The starting design is an 86-residue minibinder that sits against a loop-rich surface of a Knr4/Smi1-like domain-containing protein from Cystobacterineae. Every structure here is computed, and every outcome reflects a prediction about the interface rather than a measurement of binding.

Target sequence: MLDGLDCRAMAAITNIATQIRQHWLERHLNVQPVAMKELVDAWRSLPGVLPEEYEAFLRIAGLPTDEDAQGFRFWLPGELRATADVLRDAGYGCNATEASVIFVDYFQQSWWYALWVSGPWKGYVSLVLGTKSGNDPRFPLGSLEEFLLAYIKDDEEFLCRGMPKKGEER

Starting binder: MTLVYDYENGSKIIYTKDGDKVIVEVKVVKPDGEVLEFVVDNSEEGIKELKKIAELVYKEMVENKDLGDLLELYANIIYIIDELLD

Folding the sequences together gives this model.
Amino acid sequence: MLDGLDCRAMAAITNIATQIRQHWLERHLNVQPVAMKELVDAWRSLPGVLPEEYEAFLRIAGLPTDEDAQGFRFWLPGELRATADVLRDAGYGCNATEASVIFVDYFQQSWWYALWVSGPWKGYVSLVLGTKSGNDPRFPLGSLEEFLLAYIKDDEEFLCRGMPKKGEER
Amino acid sequence: MTLVYDYENGSKIIYTKDGDKVIVEVKVVKPDGEVLEFVVDNSEEGIKELKKIAELVYKEMVENKDLGDLLELYANIIYIIDELLD
Repeated sequence: MLDGLDCRAMAAITNIATQIRQHWLERHLNVQPVAMKELVDAWRSLPGVLPEEYEAFLRIAGLPTDEDAQGFRFWLPGELRATADVLRDAGYGCNATEASVIFVDYFQQSWWYALWVSGPWKGYVSLVLGTKSGNDPRFPLGSLEEFLLAYIKDDEEFLCRGMPKKGEER
Repeated sequence: MTLVYDYENGSKIIYTKDGDKVIVEVKVVKPDGEVLEFVVDNSEEGIKELKKIAELVYKEMVENKDLGDLLELYANIIYIIDELLD
């Protein structure tokens, strides 16, 4: 039986993946099909099980070869990395006990988005910012479907939730 | 310098800096209405306590799937910890 967490989530991801593909084509991005063998092979070096919704998204939408005009770049299967490894290579800490995989960056890795593959947020997408203290800077935004919908709409409030905000000076 | 972070659920952070001294007051309003109040400084012990407060908020976030005020409260506590350790 397919992952029964949410049959509605699978149907929703199928619909949004179609919209994502059209969104990219309308913006003249070079959208290439994603070979599922490459995705499965790449995931062998990543934590957790390849999420069915993510696989469905890539199968239907493909991926652009370059970042889009807003600065979002979806990572190809061979570029996928565990969040801990990305943060470590960038000089940050990562103290999280659950696993996620970076699959998007914004403006040449100014920040990242990760898909959780274990723990209570499994299936959610988080905004990832680095901290030198190693505190877990991964702030869940919503499901993969919700993230992708927000991406199409350029919903900055959703996409940047959890970013540092300055308190009111008194 | 004093910075105030207010949340719609009634939670609050008050960050006060005077030279090298920092006092952080945190009011956490749980979804069940329970109110917890903490006062910490920027000593090693104070920062350790602030980390425990962050974990408490994170646990409430997870239990309630609250990606609004609890997430924002958690995020701002994390950023304050990071600033204090820098």

The binder's first strand runs along the target's C-terminal tail, with T2 and V4 making backbone hydrogen bonds to target R170 and E168. Its first helix and the following loop gather around target W121. Its second helix crosses target F139 and reaches the loop containing T131 and S133. All target residues named here are numbered above 100, and lower numbers belong to the binder. Each mutant is made from the best design so far, called the parent, and compared with it.

## Mutant 1: D82A + L85F

D82A + L85F scores far below the parent. Both positions lie near the end of the second helix, where D82 hydrogen-bonds to the backbone of target K132 and S133 and to the S133 side chain, while L85 rests against S133. The mutant cannot be placed reliably on the target. Alanine cannot make aspartate's bonds, and phenylalanine may crowd the loop, but either change could be responsible.

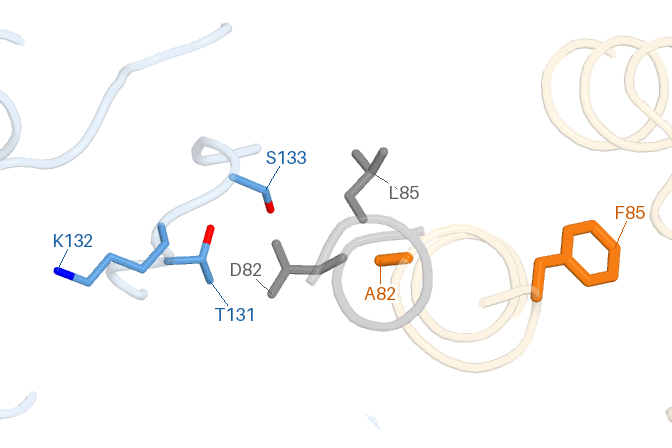
D82A + L85F beside target T131, K132 and S133, with old side chains in gray, new ones in orange and target residues in blue. The close-ups each come from a single predicted structure, whose polar contacts are dashed; only those that persist from model to model count as bonds in the text.

## Mutant 2: K51E + A75S

K51E + A75S comes out ahead in the prediction and becomes the parent. In the second helix, S75 keeps alanine's contacts with target F139 and G162 and adds a hydrogen bond to the G162 backbone. Nearby, binder Y74 and Y79 gain bonds to the backbone of target D136 and G130. Position 51, in the first helix, only grazes target N135 before and after. The small added hydroxyl is the likelier explanation, though the pair leaves the credit unsettled.

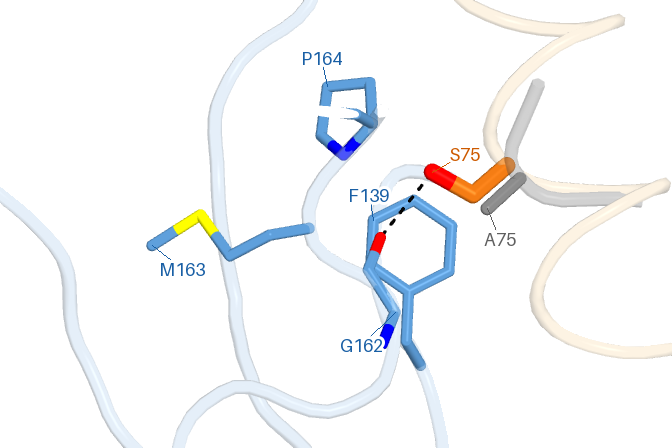
A75S with target F139, G162, M163 and P164.

## Mutant 3: Y58F

Y58F is expected to hurt considerably. In the first helix, Y58 hydrogen-bonds to target W121, whereas phenylalanine, lacking the hydroxyl, makes no lasting contact. Binder M61 also loses W121, and V62 and K65 lose their contacts with target P120. The hydroxyl seems to hold this whole patch in place, and new first-strand contacts with target K165 do not compensate.

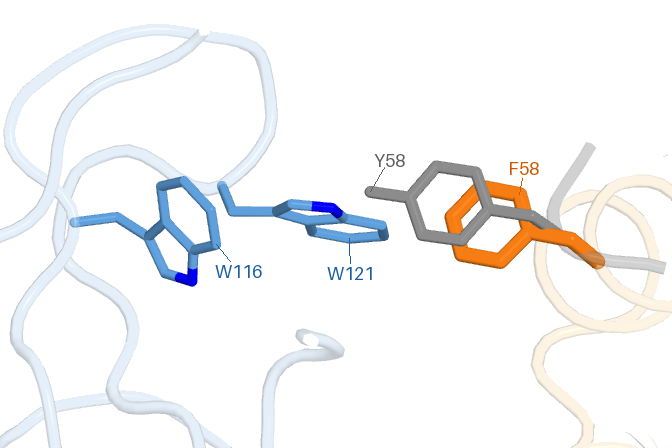
Y58F with target W116 and W121.

## Mutant 4: D82S

With D82S, the design falls far behind in the prediction. Serine still touches target T131 but gives up the hydrogen bonds to K132 and S133, while other binder residues pick up contacts with target R138. A carboxylate is well suited to accepting bonds from a loop's backbone NH groups, and a shorter, neutral side chain probably cannot stand in for it.

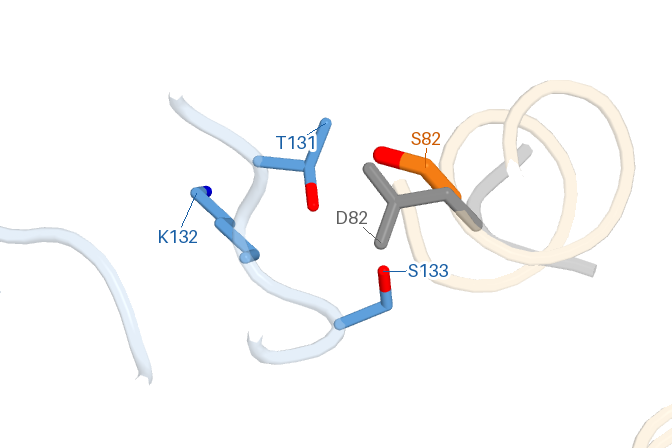
D82S with target T131, K132 and S133.

## Mutant 5: S75F + Y79A

S75F + Y79A scores far below the parent, and its position on the target is uncertain. In the parent, Y79 spreads from the second helix across target L129, G130, T131, F139 and P164, while S75 lies close to the G162 backbone. The pair plausibly empties a roomy site and overfills a tight one, although the two effects cannot be separated.

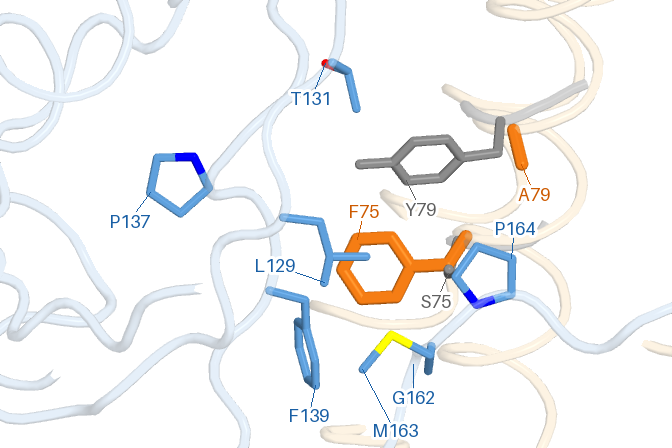
S75F + Y79A amid target residues including L129, T131, F139, G162 and P164.

## Mutant 6: Y5L + E51R

The prediction puts Y5L + E51R far behind. In the parent's first strand, Y5 lies along target K166 and G167, while E51 only brushes N135. The mutant yields no dependable arrangement to inspect. Leucine may cover the tail less well than a flat ring does, but the charge reversal at 51 could also contribute.

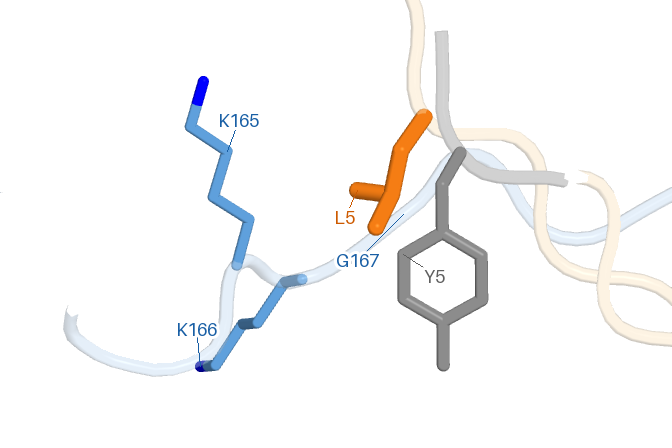
Y5L with target K165, K166 and G167.

## Mutant 7: Y5D

Y5D scores far below the parent. Aspartate hydrogen-bonds to the backbone of target G167 but gives up the ring's packing against K166 and G167. Binder Y74 and Y79 also lose their bonds to the target backbone. A new polar contact is apparently a poor trade for broad coverage of the tail.

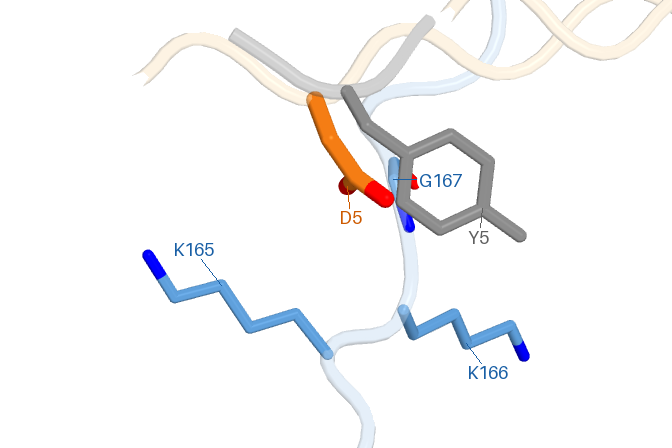
Y5D with target K165, K166 and G167.

## Mutant 8: L67V

L67V is expected to hurt badly. From the loop between the helices, L67 reaches into a hydrophobic cluster of target W121, Y124, P140 and L141, and its backbone bonds to R161. Valine retains only W121 and P140. Though similarly nonpolar, it is shorter and branches nearer the backbone, so it probably leaves the site underfilled.

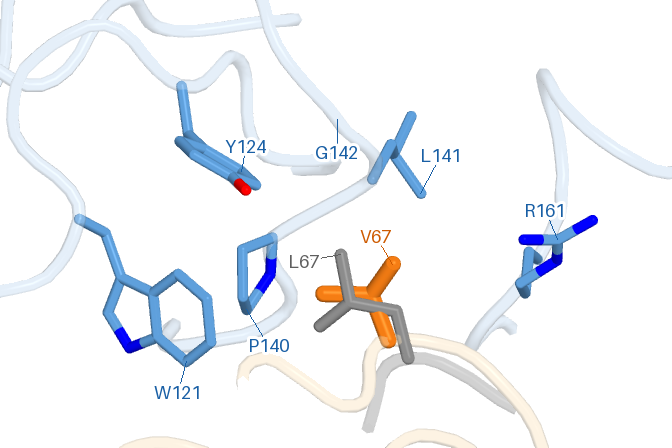
L67V with target W121, Y124, P140, L141, G142 and R161.

## Mutant 9: E72Q

E72Q scores above the parent and is carried forward alongside K51E + A75S. This second-helix position exchanges a salt bridge with target K165 for a hydrogen bond to the M163 backbone. Binder N76 gains contact with target P164, while S75 loses its packing against G162 but keeps the bond. Unlike glutamate, glutamine can donate a hydrogen bond to a backbone carbonyl, which may be worth more here than pairing with a flexible lysine.

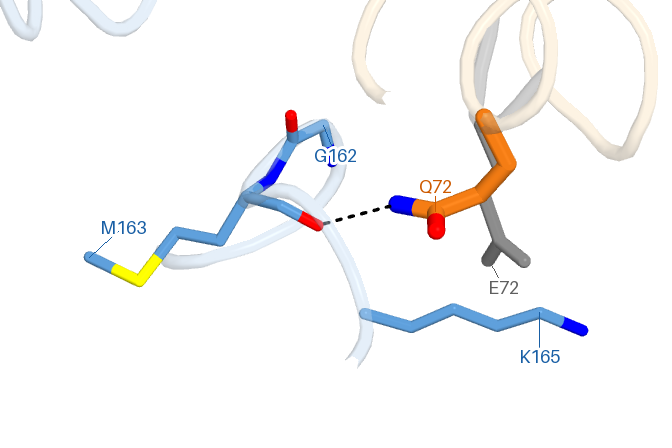
E72Q with target G162, M163 and K165.

## Mutant 10: S75Y

S75Y comes out far behind in the prediction. Tyrosine trades serine's contact with target F139 and bond to G162 for a bond to the L127 backbone and packing against L129, P137, G162 and P164. Meanwhile, binder Y58, M61 and V62 lose contacts with target W121 and P120. The large ring seems to fit only by shifting the binder, so a local gain costs contacts elsewhere.

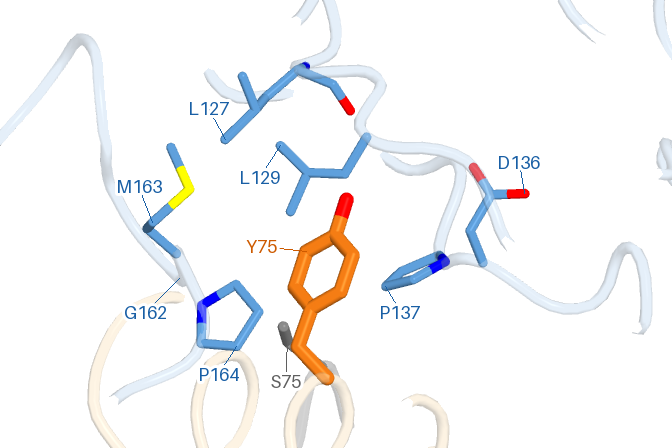
S75Y amid target residues including L127, L129, P137, G162 and P164.

## Mutant 11: K65R + L67F

K65R + L67F scores below the parent. In the binder's loop, K65 leans on target W121 and bonds to the P120 backbone, but R65 finds no consistent partner. F67 leaves leucine's hydrophobic cluster for target F139, and the first helix loses contacts with W121 and P120. Phenylalanine may be too bulky for the site, though arginine's share of the loss is unknown.

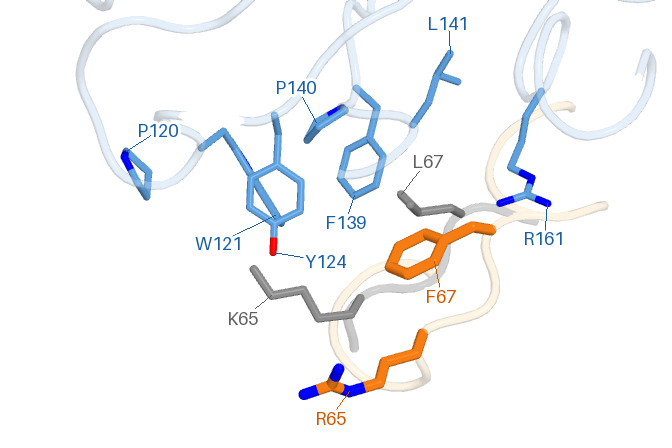
K65R + L67F with target P120, W121, Y124, F139, P140, L141 and R161.

## Mutant 12: S75F + Y79D

S75F + Y79D is expected to hurt severely, and no trustworthy placement emerges. Phenylalanine lacks the hydroxyl that serine offers target G162, while aspartate puts a short, charged group where Y79 meets nonpolar target L129, F139 and P164. Crowding and the cost of burying a charge are both plausible causes.

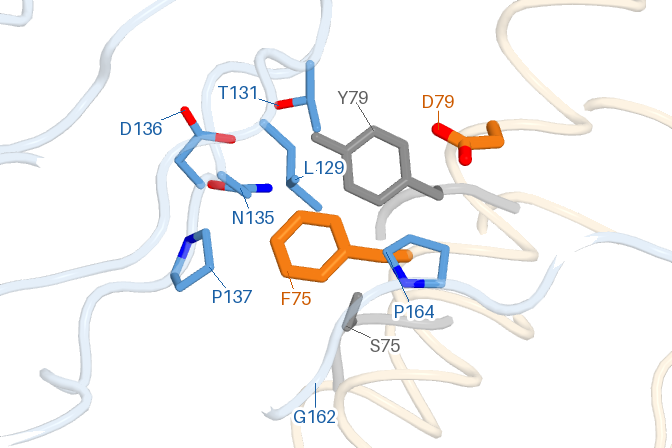
S75F + Y79D amid target residues including L129, T131, G162 and P164.

## Mutant 13: Y5G

Y5G lands far behind in the prediction. In the current parent, Y5 covers target K165, K166 and G167. Glycine holds none of these contacts, and binder N76 loses target P164. Besides removing the ring's surface, glycine may loosen the strand that pairs with the target's tail.

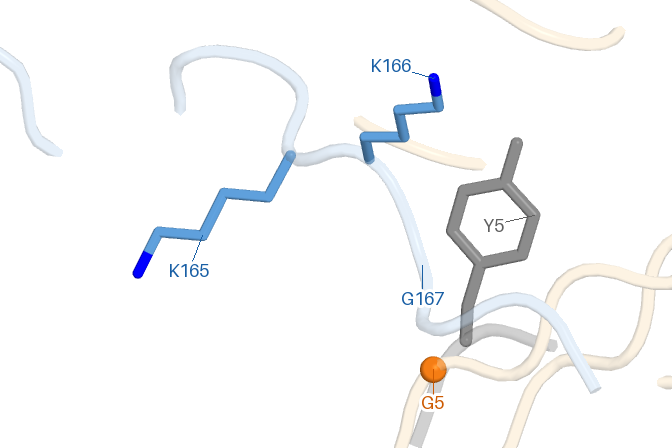
Y5G with target K165, K166 and G167.

## Mutant 14: D82M

D82M scores far below the parent. Like serine, methionine touches target T131 but loses the hydrogen bonds to K132 and S133. Binder Y74 and Y79 lose their bonds to the target backbone too. Since a small polar residue and a long nonpolar one both fall short, this site probably depends on the carboxylate itself.

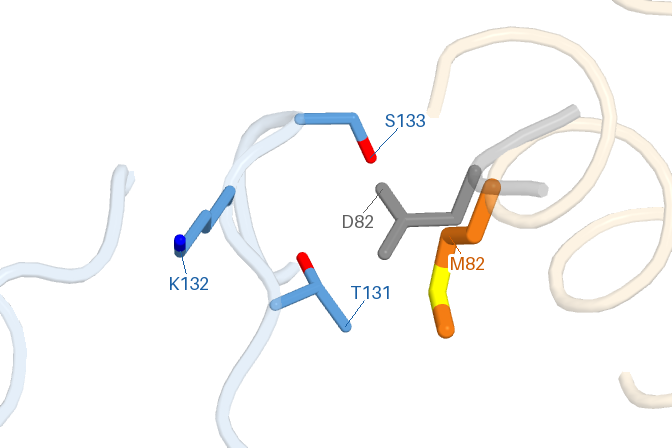
D82M with target T131, K132 and S133.

## Mutant 15: K21E

K21E is expected to help, and it is kept. Position 21 sits in the binder's third strand, where neither lysine nor glutamate makes lasting contact with the target, so the contacts do not explain the gain. A longer-range effect of charge is possible, but only a guess.

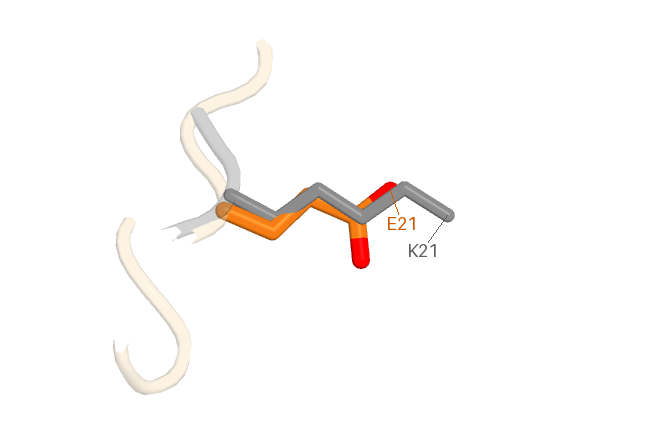
K21E, with no target residue near enough to be drawn.

## The resulting design

The best design overall carries K21E + K51E + E72Q + A75S. It scores far above the start, and its interface is predicted with confidence.

Final binder: MTLVYDYENGSKIIYTKDGDEVIVEVKVVKPDGEVLEFVVDNSEEGIKELEKIAELVYKEMVENKDLGDLLQLYSNIIYIIDELLD

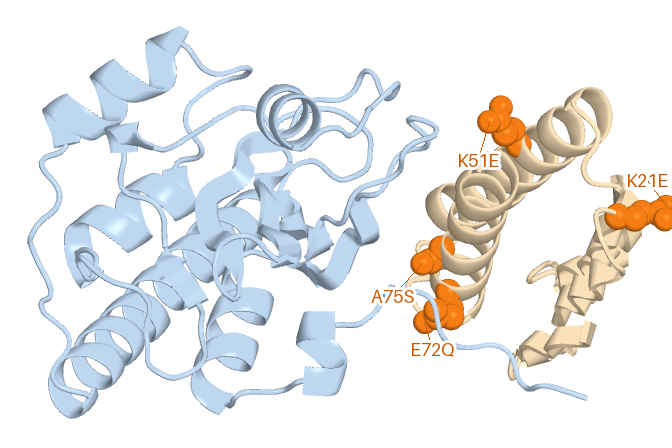
The whole final complex, with the target in pale blue, the binder in pale orange and side chains that differ from the start as orange spheres.

Along the target's tail, the predictions favor a paired binder strand with a broad side chain, here tyrosine, at position 5. Around target W121, they favor tyrosine with its hydroxyl at 58 and leucine's reach and shape at 67.

On the second helix, they favor a neutral amide at 72 for the target M163 backbone, a small residue such as serine at 75 beside G162, and aspartate at 82 for K132 and S133. Binder Y79 also appears worth keeping for its wide contacts, although it is only ever changed together with position 75. Glutamate is favored over lysine at 21 for unclear reasons, and its separate value at 51 is unknown.

The predictions argue against adding bulk at 75, removing the ring at 5, shortening 67, or giving up the hydrogen-bonding groups at 58 and 82, even when the replacement looks conservative or brings new contacts.